# Side-chain chemistry at a nanobody interface with an ABM domain

A site where a helix runs beside a β-strand poses a mixed chemical problem: a binder must accommodate backbone polar groups, nonpolar surfaces and charged side chains within a small area. The target here was such a surface on an ABM domain-containing protein from *Mycetocola reblochoni*, and the binder was a nanobody. All structures and binding effects described below were computed, and none was measured.

Target sequence: MTLLSILDIRVPPERVDDLVSRYVGDGVLEASGALTADLAVDDDGSGRVVVTAVWPDRDAYAAWEESPVRTRFAHAIAAAVEGEITASGRTLELVHRS

Starting nanobody: QVQLAESGGGLVQAGGSLRLSCAASGRTDSILVMGWFRQAPGKERDFVAGINADDGSTYYADSVKGRFTITRDNYKNTLYLQMDSLKPEDTAVYYCKGLVDGGRHGDLTNVWGQGTLVTVSS

Residues are numbered sequentially along each chain, not by an antibody scheme. Each step changed the incumbent, the best design so far, and was judged against it.

## CDR3 along the target's strand

The first step, Asn110Tyr, was a predicted loss. The binder's Asn110 had rested against the target's Glu84 and hydrogen-bonded to the backbone of Ile85, a bond that a long aromatic side chain probably could not reproduce. The variant could not be placed reliably on the target, so the starting design remained the incumbent.

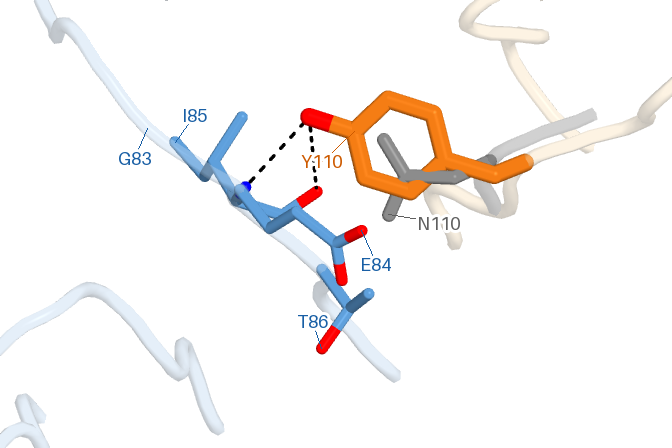
Asn110Tyr beside target Glu84 and Ile85, with the old side chain gray, the new one orange and target residues blue. Dashes in these pictures mark polar contacts in a single prediction; the description keeps to bonds found in a majority of the models.

Ile31Val + Asn110Ser was also expected to hurt. Ile31, in CDR1, had only grazed the target's His75, and serine may be too short to replace the Asn110 bond. With no dependable model of the complex, neither change could be singled out.

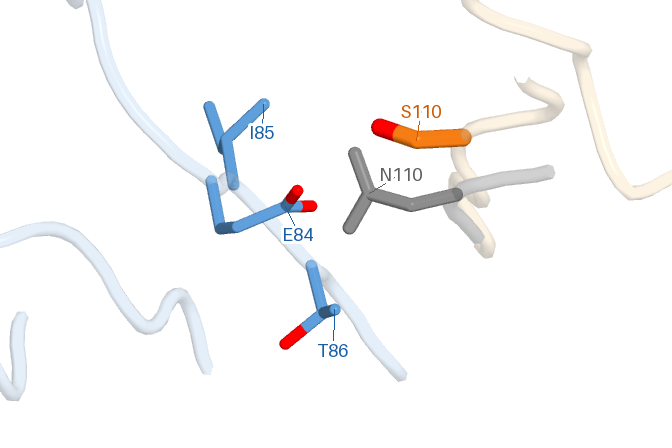
Asn110Ser with target Glu84, Ile85 and Thr86.

Gly106Thr + Leu108Pro brought a large predicted loss. The binder's Gly106 had made little contact, but Leu108 lay against target residues Ile85 to Ala87 and shared a backbone hydrogen bond with Ala87. Proline lacks an amide hydrogen and could disrupt such pairing, although the variant's position was too uncertain to tell.

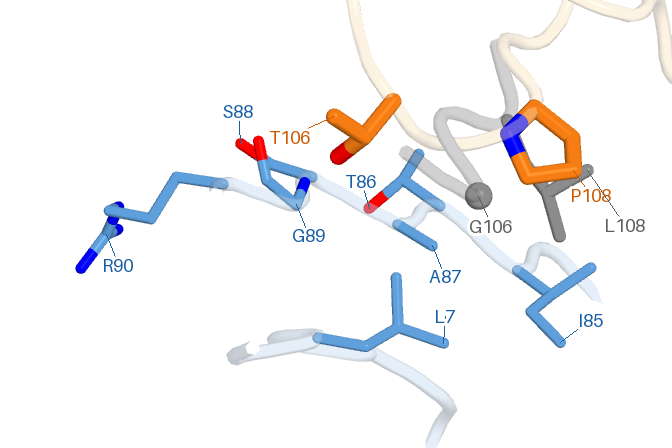
Gly106Thr + Leu108Pro, laid onto the earlier design's pose, near target Leu7 and Ile85 to Arg90.

Asp107Asn + Leu108Thr was predicted to be very harmful and gave no trustworthy binding mode. Asp107 had hydrogen-bonded to the backbone of the target's Gly89. The pair removed its charge while shortening the nonpolar side chain next to it.

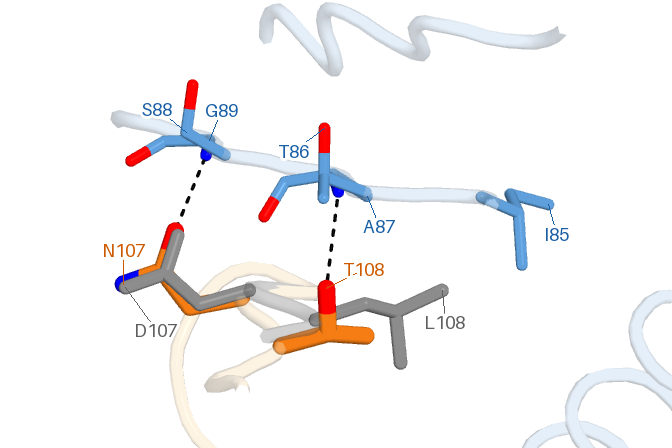
Asp107Asn + Leu108Thr along target Ile85 to Gly89.

Leu99Val + Leu108His was expected to hurt badly, again without a reliable placement. Both binder leucines had touched the target's Ile85, and Leu99 also reached Ala78. A shorter side chain and a more polar one plausibly covered this hydrophobic patch less well.

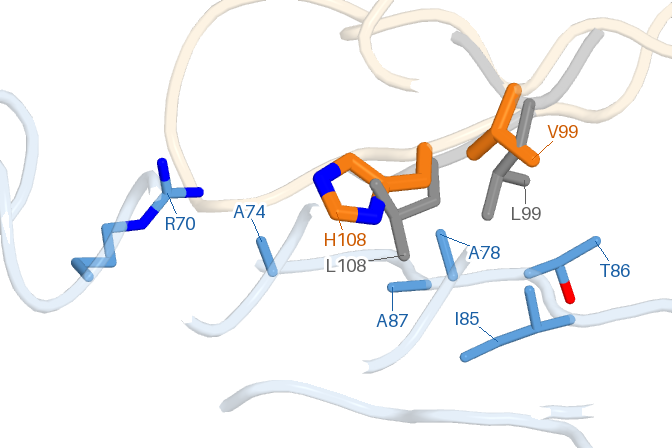
Leu99Val + Leu108His near target Ala74, Ala78, Ile85 and Ala87.

Asp107Tyr was a predicted loss. The resulting complex was uncertain, but giving up a compact acceptor for the backbone of the target's Gly89 was a likely cause.

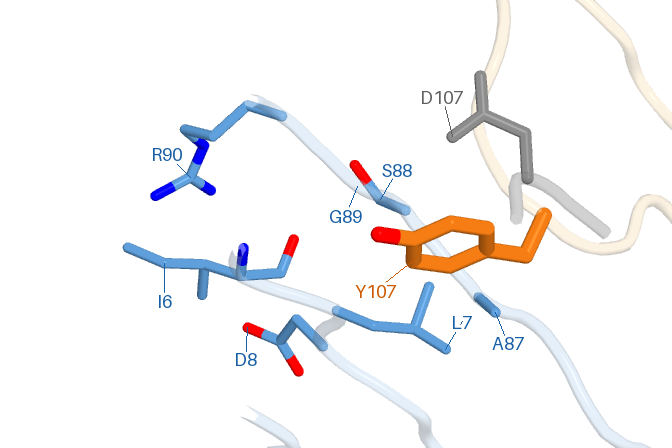
Asp107Tyr, laid onto the earlier design's pose, near target Leu7, Asp8 and Gly89.

For Asn110Phe, the predicted loss was large and no convincing pose emerged. Phenylalanine has no polar group to offer the backbone of the target's Ile85. Together with the tyrosine and serine variants, this suggested a need for asparagine's particular reach and bonding.

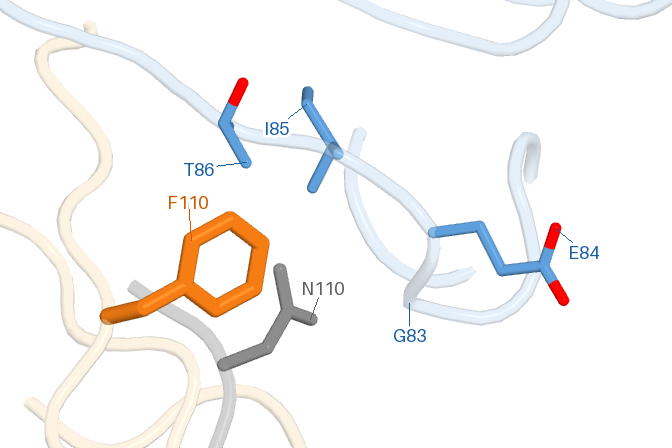
Asn110Phe beside target Gly83 to Thr86.

## The CDR3 tip and flanking contacts

Arg104Asn was predicted to be harmless, though no better, and was not kept. Both side chains only brushed the target's Glu65, so the arginine's charge apparently contributed little.

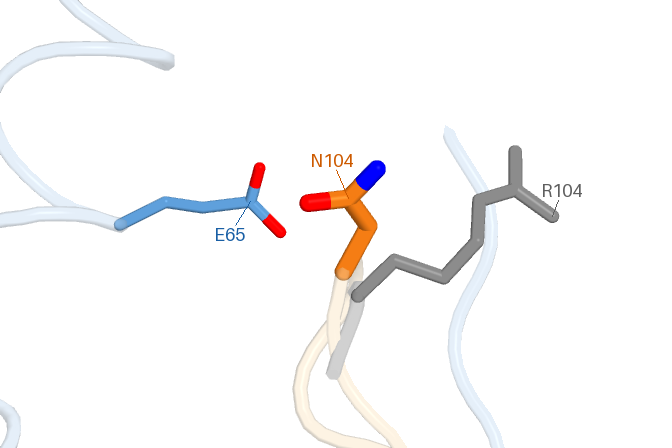
Arg104Asn near target Glu65.

Asp54Tyr + Asn110Tyr was expected to hurt and left the binding geometry unresolved. Asp54, in CDR2, had leaned on the target's His75. Since Asn110Tyr alone was already a predicted loss, little could be learned about position 54.

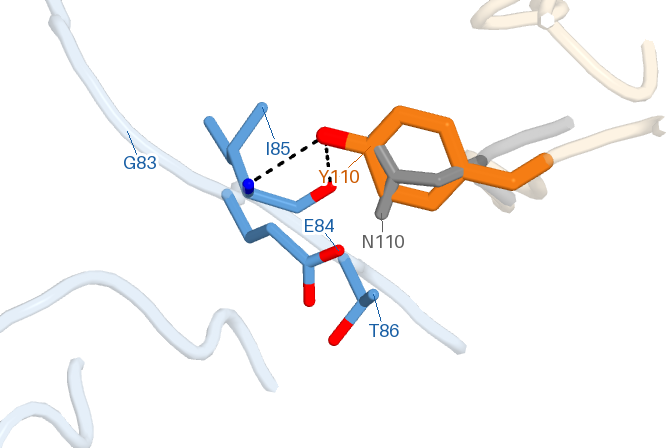
Asn110Tyr, from the paired change, with target Gly83 to Thr86.

Leu108Thr alone was predicted to be harmful. No reliable pose was found, but threonine presumably offered the target's strand less nonpolar surface than leucine. The loss was smaller than with Asp107Asn included, suggesting that the latter had carried its own cost.

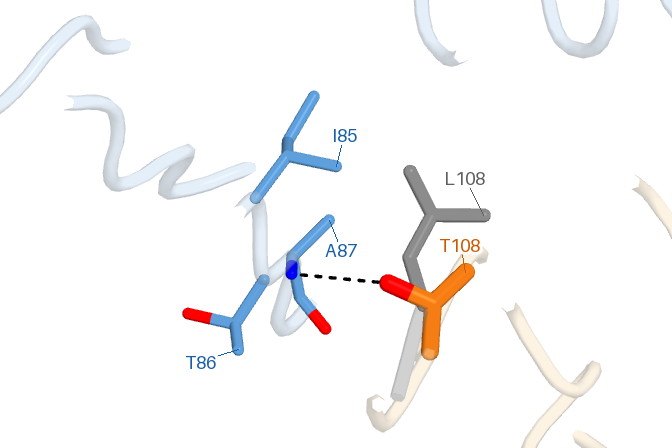
Leu108Thr against target Ile85, Thr86 and Ala87.

His105Gly gave a predicted loss and an uncertain complex. The binder's histidine had hydrogen-bonded to the target's Tyr61, lain against Gly89, Arg90 and Thr91, and made a backbone hydrogen bond to Glu65. Removing the ring probably cost both polar bonding and packing.

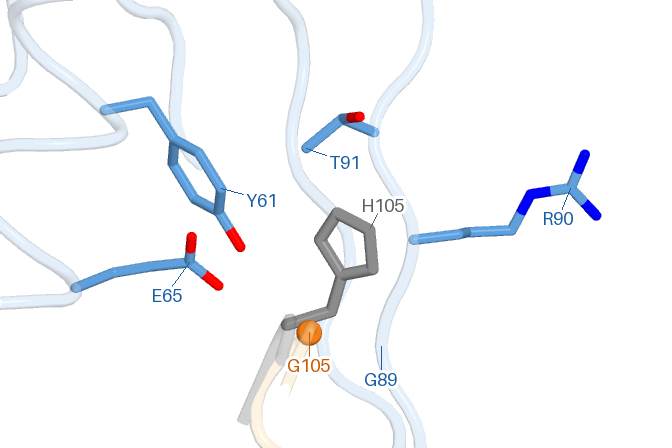
His105Gly among target Tyr61, Glu65 and Gly89 to Thr91.

## The helix face and the Glu82 loop

Tyr59Asn + Leu108Met was predicted to be helpful and became the incumbent. The binder's Met108 kept the backbone bond and packing with the target's Ala87 and, in place of Ile85 and Thr86, reached Ala74 on the helix. Asn59 only skimmed the target's Ala79 and Glu82, whereas tyrosine had rested on Ala79. Flexible methionine seemed suited to bridging strand and helix, but this step could not apportion the credit.

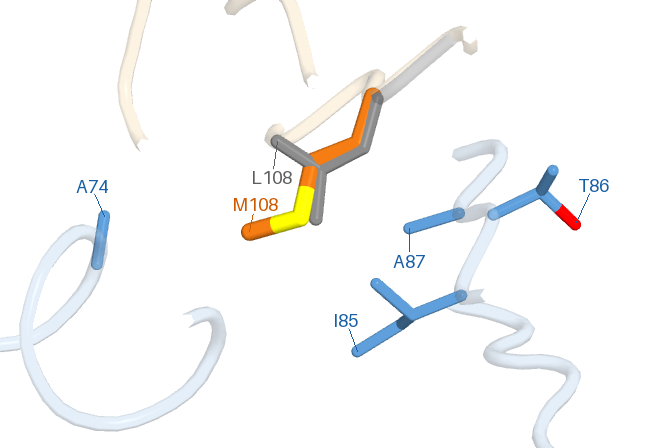
Leu108Met with target Ala74 and Ile85 to Ala87.

A predicted loss followed from Leu32Phe + Asn59Asp. Phe32 kept leucine's contacts with the target's Ala74 and His75, adding Ala78 and a backbone hydrogen bond to His75, while the binder's Met108 gained Ile77. Asp59, however, put a negative charge against the target's Glu82. Repulsion may have outweighed the extra packing, although neither change was tested alone.

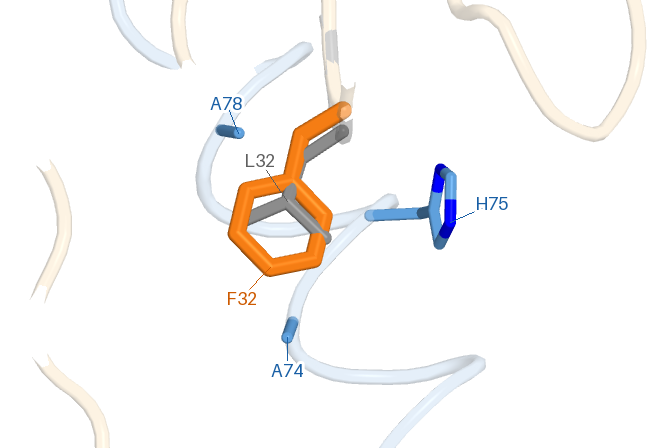
Leu32Phe against target Ala74, His75 and Ala78.

Asn52Val was expected to hurt. Asparagine had touched the target's His75 and Ala79, but valine retained only His75, and the binder's Val33 also lost Ala79. Thinner coverage of the helix was a plausible explanation.

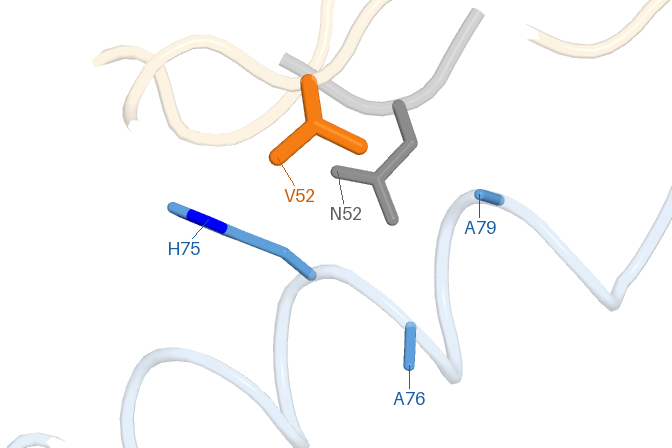
Asn52Val near target His75, Ala76 and Ala79.

Asn52Lys + Asp101Gly produced a predicted gain and was carried forward. Lys52 left the target's His75, stayed on Ala79 and formed a salt bridge with Glu82, while Gly101 gave up aspartate's salt bridge to the target's Arg70. The surrounding contacts shifted too. Binder Val33 and Leu99 gained target Gly83, and Met108 gained Ile85, whereas Val33 lost Ala79 and the framework's Phe37 and Phe47 lost Gly83 and Glu82, respectively. The new charge pair may have helped, as may glycine's flexibility, but their effects were not separated.

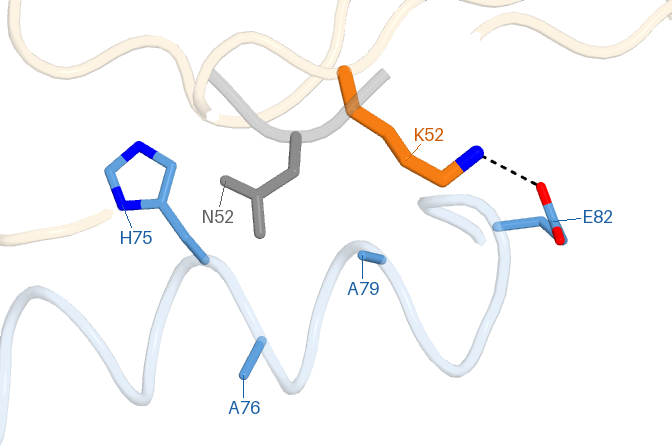
Asn52Lys with target His75, Ala79 and Glu82.

Val33Ile + Arg104Phe was predicted to be neutral, so the incumbent stood. Ile33 kept the target's Ala78 but lost Gly83. Phe104, like arginine and asparagine before it, scarcely met the target's Glu65.

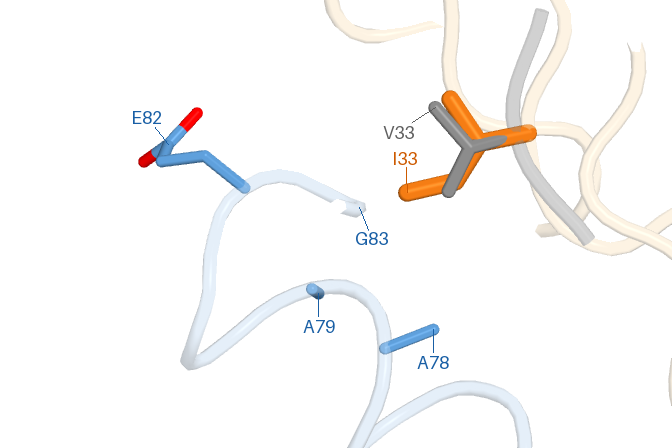
Val33Ile near target Ala78, Ala79, Glu82 and Gly83.

## The groove between helix and strand

The reversion Met108Leu was predicted to be harmful. Leucine preserved the contacts with target Ile85 to Ala87, including the backbone bond, but no longer reached Ala74. This isolated a benefit of methionine and suggested that it came from spanning the groove.

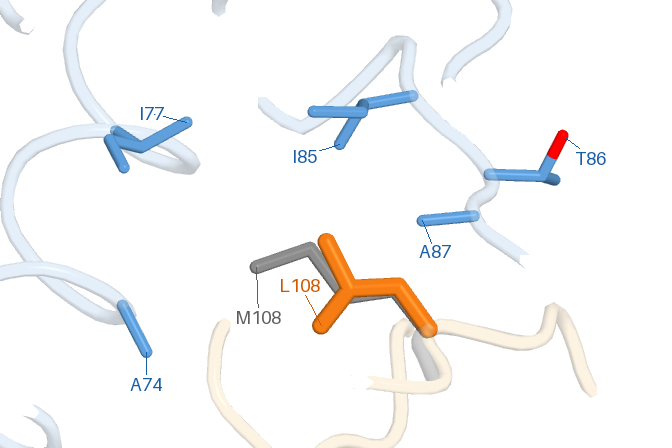
Met108Leu between target Ala74 and Ile77 and the Ile85 to Ala87 strand.

Gly106Phe was expected to help and became the incumbent. Where glycine had hardly engaged the target, the ring nestled against its Leu7, Arg70, Phe73, Ala74 and Ile77. The binder's Gly102 also gained a backbone hydrogen bond to Arg70, and Met108 reached Ile77. The aromatic side chain appeared to fill a largely hydrophobic pocket that had been left vacant.

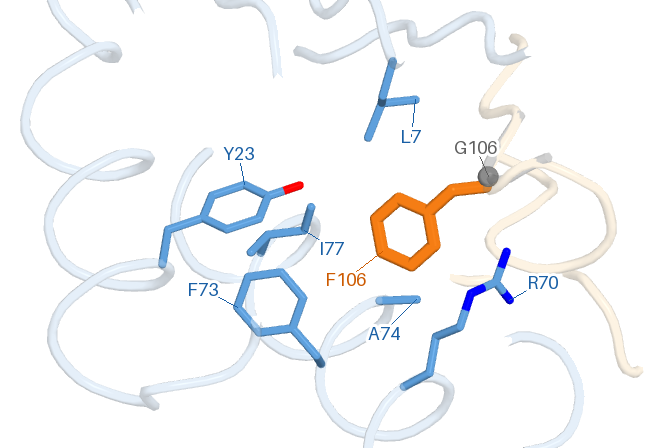
Gly106Phe among target Leu7, Tyr23, Arg70, Phe73, Ala74 and Ile77.

Gly102Lys + His105Glu caused a large predicted loss, and the complex could not be modelled with confidence. Lysine introduced a positive charge where the binder's backbone had bonded to the target's Arg70. Glutamate replaced the ring that had engaged the target's Tyr61 and Gly89 to Thr91 with an acid near Glu65. Either change could have been responsible.

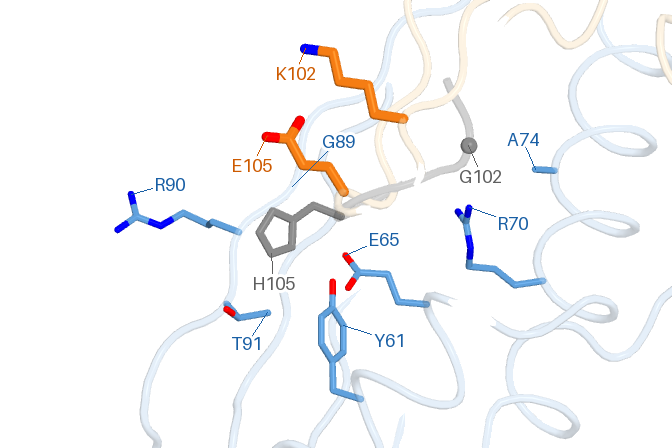
Gly102Lys + His105Glu near target Tyr61, Glu65, Arg70 and Gly89 to Thr91.

## What the target asks of a binder

The best design carried Asn52Lys, Tyr59Asn, Asp101Gly, Gly106Phe and Leu108Met. It was predicted to bind far better than the starting nanobody, with a confidently modelled interface.

Final nanobody: QVQLAESGGGLVQAGGSLRLSCAASGRTDSILVMGWFRQAPGKERDFVAGIKADDGSTNYADSVKGRFTITRDNYKNTLYLQMDSLKPEDTAVYYCKGLVGGGRHFDMTNVWGQGTLVTVSS

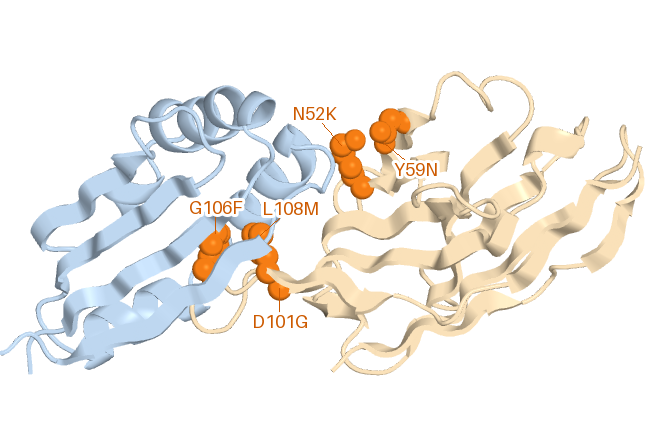
The whole final complex, with the target pale blue, the binder pale orange and side chains that differ from the start as orange spheres.

The predictions favored a CDR3 that filled the groove between helix and strand. Its best-supported features were an aromatic ring at binder position 106, in the pocket around target Leu7, Phe73 and Ile77, and a long, flexible nonpolar side chain at 108, touching Ala74 while its backbone paired with Ala87. Binder Leu32, Val33 and Leu99 supplied further nonpolar cover over the helix and the adjoining loop.

Around this core, the predictions favored keeping binder His105 for target Tyr61 and Asp107 for the Gly89 backbone. Asn110 was also best left alone, although its original contacts were not evident in the final model. Binder Gly102 and Gly103 offered backbone bonds to target Arg70. Target Glu82 was met by Lys52 and, in the final model, a hydrogen bond from Asn59, though neither binder residue was tested in isolation. Binder position 104 appeared tolerant.

The predictions argued against aromatic residues at binder positions 107 and 110, valine at 52, removal of the His105 ring and a short polar side chain at 108. On the weaker evidence of paired changes, they also disfavored proline or histidine at 108 and acidic side chains near the target's Glu65 or Glu82.